User: The target is the biopolymer transporter ExbD from Actinomycetota, possibly just one domain: MPERYDLRAMQYGPDPMMFFEDTFNRISAELNPGQEATVVVNPEKMNEPVAQIANLAEASGLSVIMVRETASDEAVIEVKKRAA

The starting design is a nanobody: EVQLQASGGGFVQPGGSLRLSCAASGYKTYFGTVGWFRQAPGKEREFVSAIYSGGGITTYYADSVKGRFTISRDNSKNTVYLQMNSLRAEDTATYYCAPARNPDGPRSIGEYGYWGQGTQVTVSS

Computed backbone of the complex, before any changes:
């Protein structure tokens, strides 16, 4: 069962790239290898494209499955923790 | 529902080239892994190439096409391309593209879903 991390209500701070780098590290630490997670973000709180934010997950050992922008204030990022 | 549609097939002489396209329609949806498979009459569908675009670009090729086919992605058009050069008769097949749920198994047909219509490539003299 995929874990769900809804980050829409959080404050991303003055550097959303740094916020999401740290956040993906924390998410990855909570997942088991091979486990999927859904991360929900609010694109209105940042200037960076959602795909750029999602790509930060790679450094934390998370592979990107899909990114879908469902509304102006909602985007869904699906990731999977790599097995090795 | 997001659909990947393969296009660009046709008739070509041996040694010729074709470029296939795989495009999503609908929402702003980005798949981390997109793969190409092909199926000739009487044969099982086989892996051709895949591209992972999640944090950098990683490409995969079947041995039979390595050096002749090049997979690429145009993020501005959200489209994956398969450039097929030096085509041979054995490349004749219906070509399909699909996204994968498991980015760690890009060669495994079982990790791909939502098979759409294919595009026919026919290589003959």
């Amino acid at each position: 069962m995929p874990e769900r991390y809804d980050l829409r209500a959080m404050q991303y701070g003055p550097d959303p790239m740094m916020f999401f780098e740290d956040t993906f590290n924390r998410i990855s630490a909570e997942l088991n290898p091979g486990q999927e997670a859904t991360v929900v973000v609010n694109p209105e709180k940042m200037n960076e494209p959602v795909a750029q934010i999602a790509n930060l997950a790679e450094a934390s050992g998370l592979s990107v499955i899909m990114v879908r922008e469902t509304a102006s204030d909602e985007a869904v990022i699906e990731v999977k923790k790599r097995a090795a | 529902e997001v659909q990947l549609q393969a296009s660009g097939g046709g008739f070509v002489q041996p040694g010729g080239s074709l470029r296939l396209s795989c495009a999503a329609s609908g929402y702003k949806t980005y798949f981390g892994t997109v793969g190409w498979f092909r199926q000739a009459p009487g044969k099982e569908r086989e892996f051709v190439s895949a591209i992972y675009s999640g944090g950098g670009i990683t490409t995969y090729y079947a041995d039979s096409v390595k050096g002749r086919f090049t997979i690429s992605r145009d993020n501005s058009k959200n489209t994956v391309y398969l450039q097929m050069n030096s085509l041979r008769a054995e490349d004749t097949a219906t070509y399909y593209c699909a996204p994968a749920r498991n980015p760690d198994g890009p060669r495994s047909i079982g990790e791909y879903g939502y098979w759409g219509q294919g595009t026919q490539v026919t290589v003959s003299s």

How does it sit?

Reply: It lies along a target strand. Binder CDR1 residues Lys28, Tyr30 and Gly32 form backbone hydrogen bonds with target Glu69, Val67 and Ile65. In CDR2, Tyr52 reaches Glu58 on a target helix, and in CDR3, Arg101 forms salt bridges with target Glu36 and Glu78. Numbering is sequential along each chain, not by antibody convention. All structures and outcomes here are computed, not measured.

User: What does p.Thr29Val do in the first round?

Reply: Binder Thr29 rests against target Met66. The change is predicted to weaken binding greatly, leaving no reliable pose. Valine is similar in size but lacks the hydroxyl, and the contacts do not explain so large an effect.

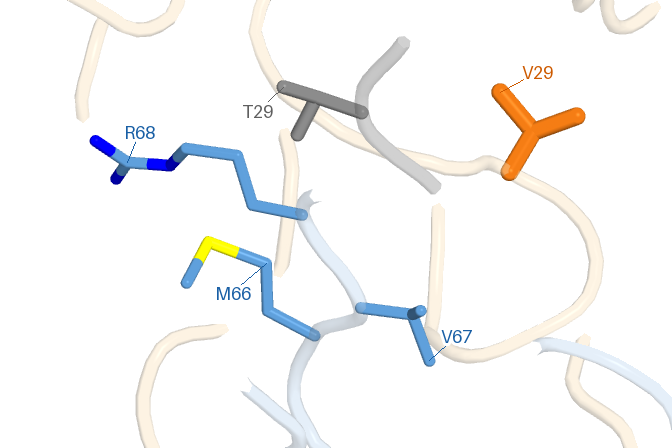
Binder p.Thr29Val near target Met66, Val67 and Arg68, with the old side chain gray, the new one orange and target residues blue. In every panel, a dashed line is a polar contact in that particular model; the description keeps to bonds found in a majority of the models.

User: What about p.Gly32Ser/p.Pro103Gln/p.Asp104Gly?

Reply: Binder Gly32 bonds to the target's Ile65 backbone, Pro103 leans on target Ser63, and Asp104 grazes the target around Lys80. Together, the changes are predicted to weaken binding sharply, with no dependable placement. Losing proline while gaining glycine may loosen CDR3, but no single cause is isolated.

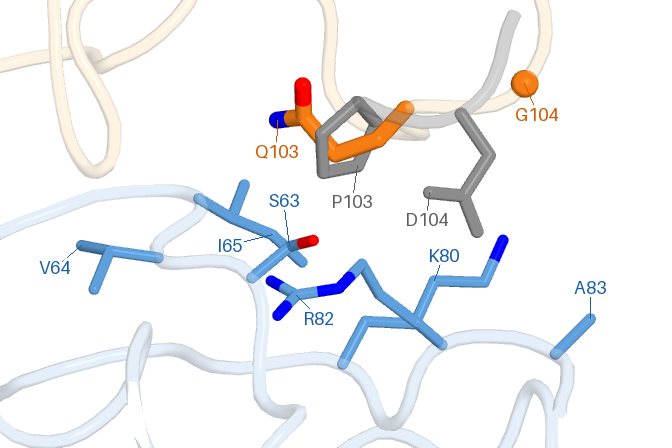
Binder p.Pro103Gln/p.Asp104Gly beside target Ser63, Lys80 and Arg82.

User: And p.Tyr52Ala/p.Gly54Ile/p.Gly55Leu?

Reply: Binder Tyr52 hydrogen-bonds to target Glu58 and the Val64 backbone, while both glycines skim the helix. This set is predicted to strengthen binding and becomes the current lead. Ala52 has no lasting contact, but Ile54 packs against target Ala51, Asn55, Val64 and Val67, and Leu55 against Ala51 and Asn55. Binder Tyr30 and Asp104 gain hydrogen bonds to target Glu69 and Ser63, respectively. Burying the largely nonpolar patch between helix and strand probably outweighs losing the tyrosine.

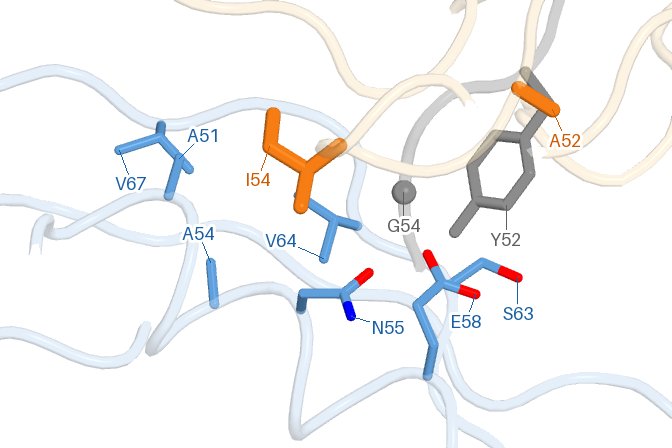
Binder p.Tyr52Ala/p.Gly54Ile with target Ala51, Asn55, Glu58, Val64 and Val67.

User: How does p.Thr29Asn/p.Ser53Tyr/p.Pro103Gln compare?

Reply: Binder Thr29 touches target Met66, Ser53 brushes Asn55 and Glu58, and Pro103 sits on Ser63 and Ile65. The prediction is much weaker binding, without a settled pose. Tyrosine might crowd the helix, though either other change could be responsible.

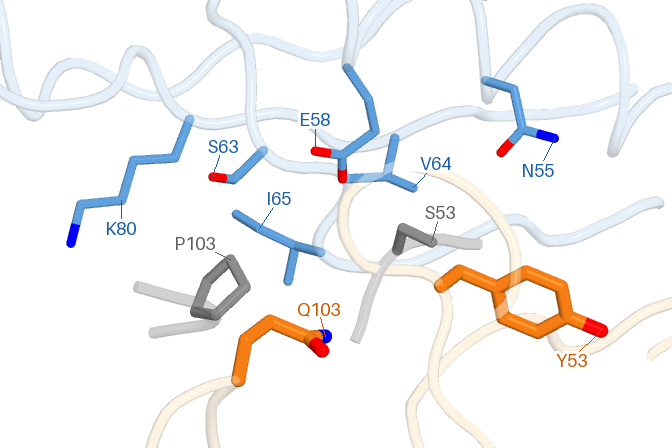
Binder p.Ser53Tyr/p.Pro103Gln near target Asn55, Glu58, Ser63 and Ile65.

User: What happens with p.Lys28Trp/p.Tyr30Leu/p.Ile54His?

Reply: Binder Lys28 and Tyr30 hold the target strand at Glu69 and Val67, and Ile54 covers the nonpolar patch. These changes are predicted to weaken binding severely, and the placement becomes uncertain. Polar histidine may suit that patch poorly, and leucine cannot make tyrosine's side-chain hydrogen bond.

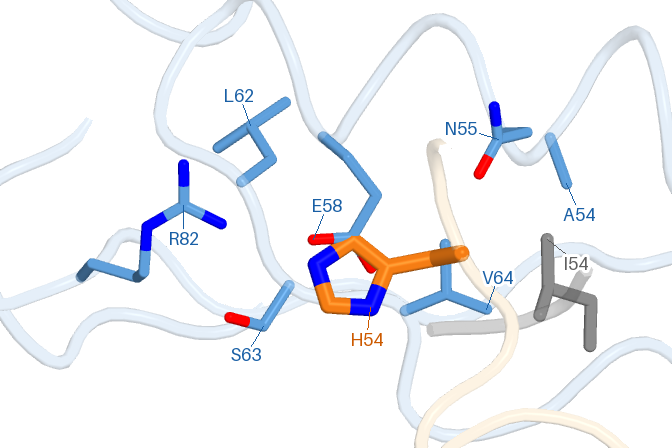
Binder p.Ile54His near target Ala54, Asn55, Glu58 and Val64.

User: What about p.Thr33Val/p.Ile54Gly/p.Leu55Ser?

Reply: Binder Thr33 has no persistent target contact, while Ile54 and Leu55 lie against the helix. The round is predicted to weaken binding. Val33 stays out of contact, Gly54 and Ser55 only graze target Glu58, and the hydrogen bonds gained by binder Tyr30 and Asp104 disappear. Lost CDR2 packing is the likeliest reason.

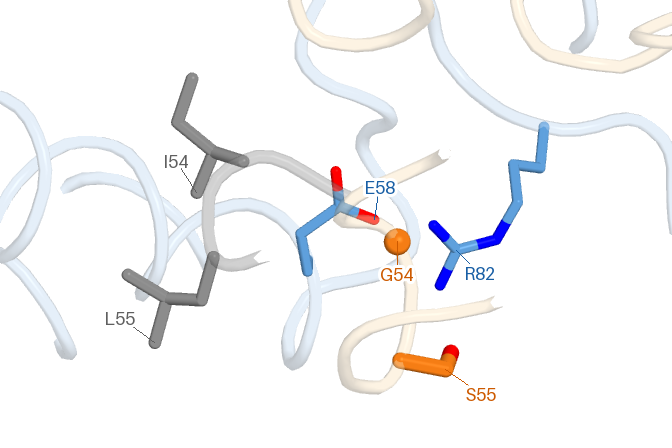
Binder p.Ile54Gly/p.Leu55Ser with target Glu58 and Arg82.

User: And p.Gly32Pro/p.Ile54Gly/p.Leu55Val?

Reply: Binder Gly32 pairs with the target's Ile65 backbone, and Ile54 and Leu55 share target Ala51 and Asn55. Weaker binding is predicted. Pro32, which has no backbone NH to donate, trades that bond for packing on target Val64. Gly54 and Val55 hardly reach the helix, again suggesting that CDR2 needs bulk here.

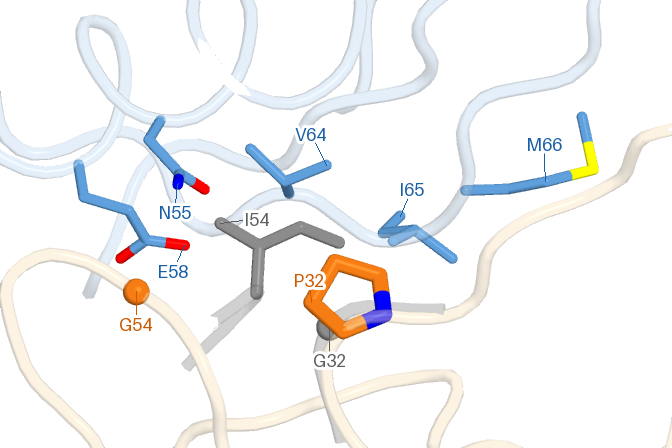
Binder p.Gly32Pro/p.Ile54Gly near target Asn55, Glu58, Val64 and Ile65.

User: How does p.Phe31Gly/p.Ser53Thr/p.Leu55Ile fare?

Reply: Binder Phe31 lies on target Met66, Ser53 skims the helix, and Leu55 meets Ala51 and Asn55. The trio is predicted to weaken binding heavily and yields no trustworthy pose. Removing the ring probably uncovers the methionine, although the two new beta-branched residues could also strain CDR2.

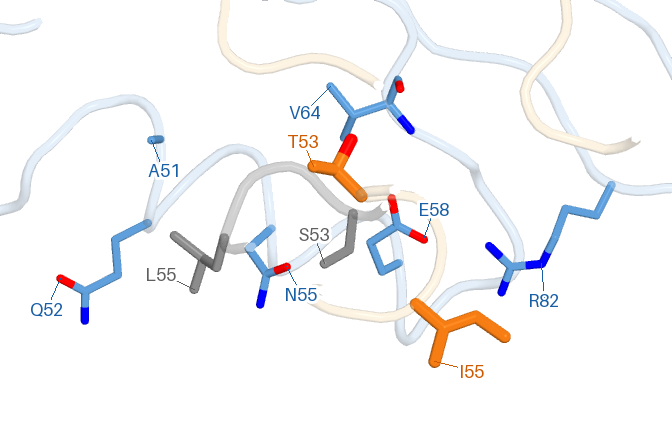
Binder p.Ser53Thr/p.Leu55Ile beside target Ala51, Asn55 and Glu58.

User: What does p.Ala52Arg do?

Reply: Binder Ala52 makes no regular target contact. Arginine is predicted to strengthen binding, making this the current lead. It forms a salt bridge with target Glu58 and a hydrogen bond with Ser63, while binder Ser53 gains a hydrogen bond to target Asn55. This lone change suggests that reaching the glutamate is worth bringing a positive charge near target Arg82.

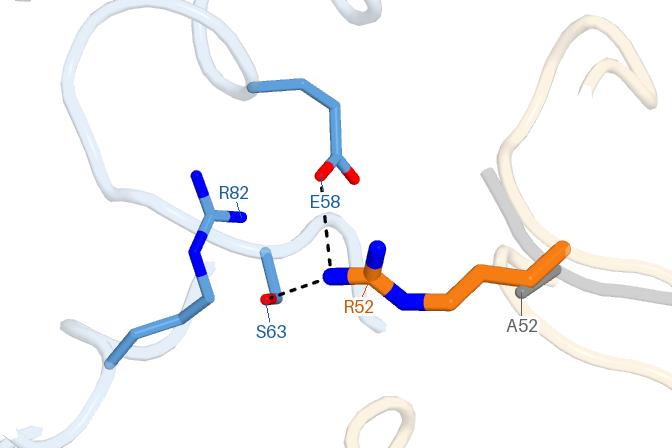
Binder p.Ala52Arg with target Glu58, Ser63 and Arg82.

User: What about p.Gly32Ala/p.Ser53Tyr/p.Leu55Ile?

Reply: Binder Gly32 bonds to target Ile65, Ser53 now engages Asn55 and Glu58, and Leu55 rests on the helix. A large loss of binding strength is predicted, with no clear pose. Tyr53 and Ile55 have each appeared in another much weaker variant, so either may fit the helix badly.

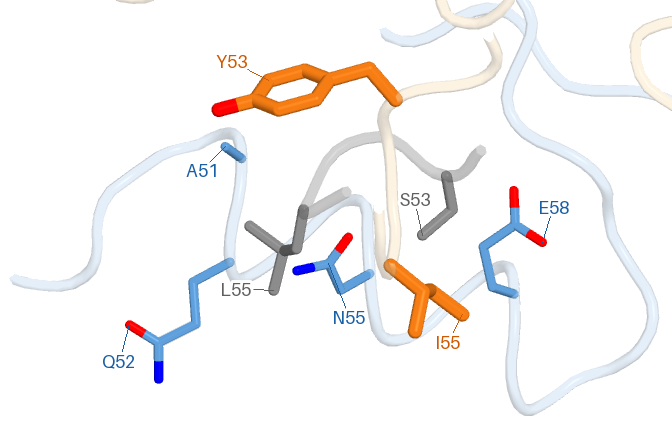
Binder p.Ser53Tyr/p.Leu55Ile near target Ala51, Asn55 and Glu58.

User: And p.Arg52Tyr/p.Arg101Gly/p.Asp104Leu?

Reply: Binder Arg52 pairs with target Glu58, Arg101 only brushes Ile65 in this lead, and Asp104 bonds to Ser63 and Lys80. Replacing them is predicted to weaken binding drastically, and no convincing complex emerges. Two salt bridges are removed at once, a plausible cause on such a charged surface.

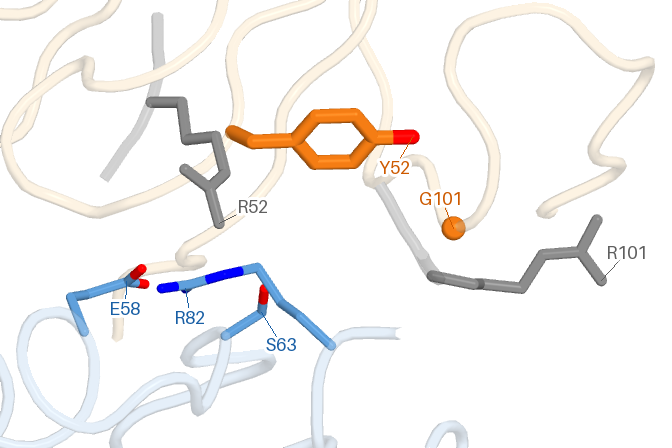
Binder p.Arg52Tyr/p.Arg101Gly, shown with target Glu58, Ser63 and Arg82.

User: What comes of p.Tyr27Gly/p.Phe31Gln/p.Ala100Ile?

Reply: Binder Tyr27 lightly touches target Arg68 and Glu69, Phe31 covers Met66, and Ala100 grazes Ile65. Predicted binding is far weaker, and the pose is unresolved. Glutamine is probably a poor partner for methionine, though the other changes may reshape the loops.

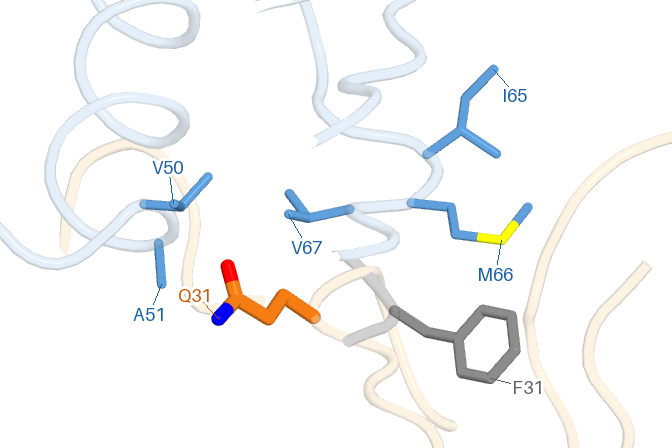
Binder p.Phe31Gln near target Ile65, Met66 and Val67.

User: How about p.Lys28Thr/p.Tyr30Phe/p.Ile54Met?

Reply: Binder Lys28 and Tyr30 both contact target Glu69, and Ile54 sits between helix and strand. This combination is predicted to weaken binding greatly, with no credible placement. Losing lysine's charge and tyrosine's hydroxyl beside the glutamate may matter, as may methionine's flexibility.

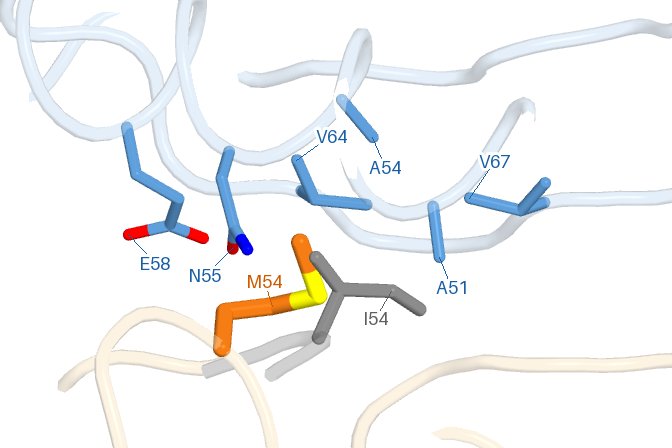
Binder p.Ile54Met among target Ala51, Asn55, Val64 and Val67.

User: And p.Tyr30Met/p.Phe31Leu/p.Ile54Val?

Reply: Binder Tyr30 contacts target Val67 and Glu69, Phe31 contacts Met66, and Ile54 spans Ala51 to Val67. These are predicted to weaken binding by a wide margin. Met30 keeps the backbone bond and reaches target Ala51 but drops Glu69, and Leu31 still meets Met66. Val54 touches only target Glu58 and Val64, and binder Ser53 and Asp104 lose their bonds to target Asn55 and Lys80. Staying hydrophobic seems insufficient without the matching shape.

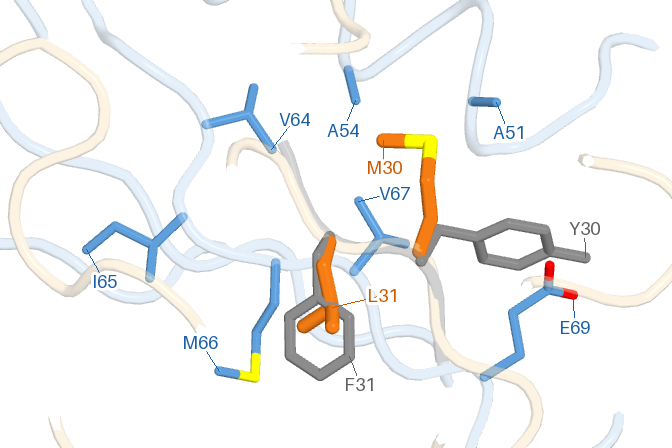
Binder p.Tyr30Met/p.Phe31Leu with target Ala51, Met66, Val67 and Glu69.

User: What does p.Thr29Glu/p.Phe31Tyr/p.Asp104Glu do?

Reply: Binder Thr29 and Phe31 flank target Met66, while Asp104 engages Ser63, Lys80 and Arg82. The changes are predicted to weaken binding. Glu29 leaves target Met66 for a salt bridge with Arg68, and Tyr31 stays on Met66. Glu104 keeps target Arg82 but swaps Ser63 and Lys80 for the Ala83 backbone. The new bonds may not repay the lost contacts.

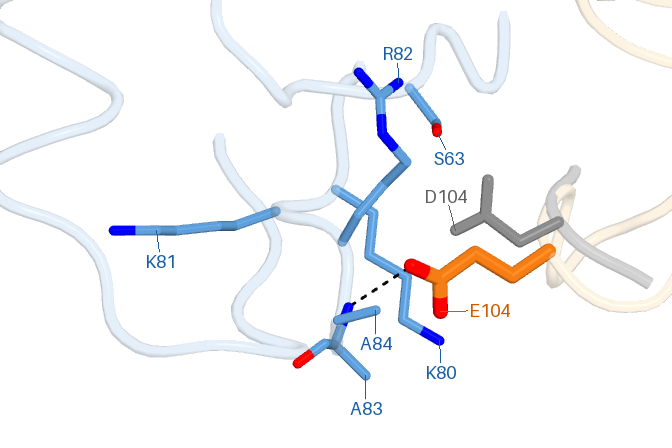
Binder p.Asp104Glu near target Ser63, Lys80, Arg82 and Ala83.

User: And p.Thr29Val/p.Gly32Pro/p.Asp104Glu?

Reply: Binder Thr29 touches target Met66, Gly32 bonds to Ile65, and Asp104 pairs with Lys80. This round is predicted to strengthen binding and gives the current lead. Val29 packs against target Met66 and Arg68, Pro32 against Val64, and Glu104 against Arg82 while bonding to the Ala83 backbone. Binder Arg52 gains a bond to the target's Val64 backbone and Ile54 meets Ala54 and Glu58, though binder Tyr30 loses its side-chain contacts. Each change appeared earlier in a weaker variant, so the benefit probably depends on context, perhaps a small shift in seating.

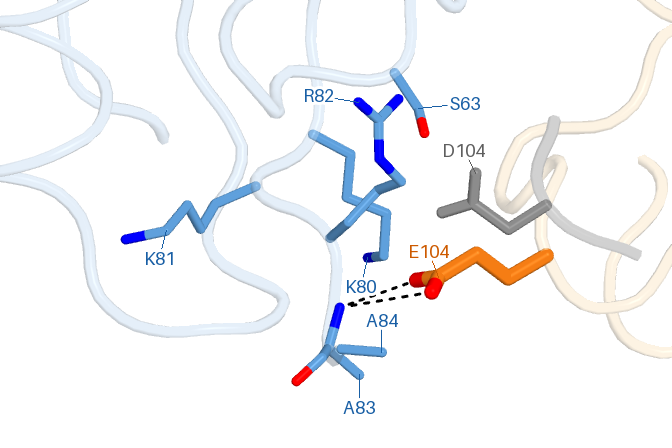
Binder p.Asp104Glu beside target Lys80, Arg82 and Ala83.

User: Which design is best overall?

Reply: That last lead, predicted to bind far more strongly than the start, with a confidently modelled interface. It carries p.Thr29Val/p.Gly32Pro/p.Tyr52Arg/p.Gly54Ile/p.Gly55Leu/p.Asp104Glu.

Its sequence is: EVQLQASGGGFVQPGGSLRLSCAASGYKVYFPTVGWFRQAPGKEREFVSAIRSILGITTYYADSVKGRFTISRDNSKNTVYLQMNSLRAEDTATYYCAPARNPEGPRSIGEYGYWGQGTQVTVSS

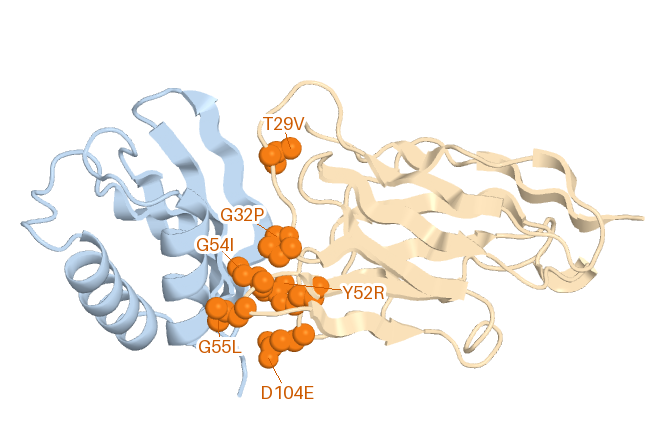
The final complex, with the target pale blue, the binder pale orange and side chains that differ from the start as orange spheres.

User: What does this target want from a binder?

Reply: The predictions favor backbone pairing from binder Lys28 and Tyr30 to target Glu69 and Val67, with Phe31 on target Met66. They favor bulky aliphatic residues at binder positions 54 and 55 against the helix and Val64, and arginine at 52 for target Glu58. In CDR3, they favor Arg101 facing target Glu36 and Glu78, Pro103 on Ser63, and an acidic residue at 104 near Arg82. Binder Val29, Pro32 and Glu104 are favored as a set, with that CDR2 in place.

They disfavor shrinking binder residues 54 and 55, enlarging Ser53, removing the interface charges, or replacing Tyr30, Phe31 or Pro103, although these warnings all rest on changes made in groups.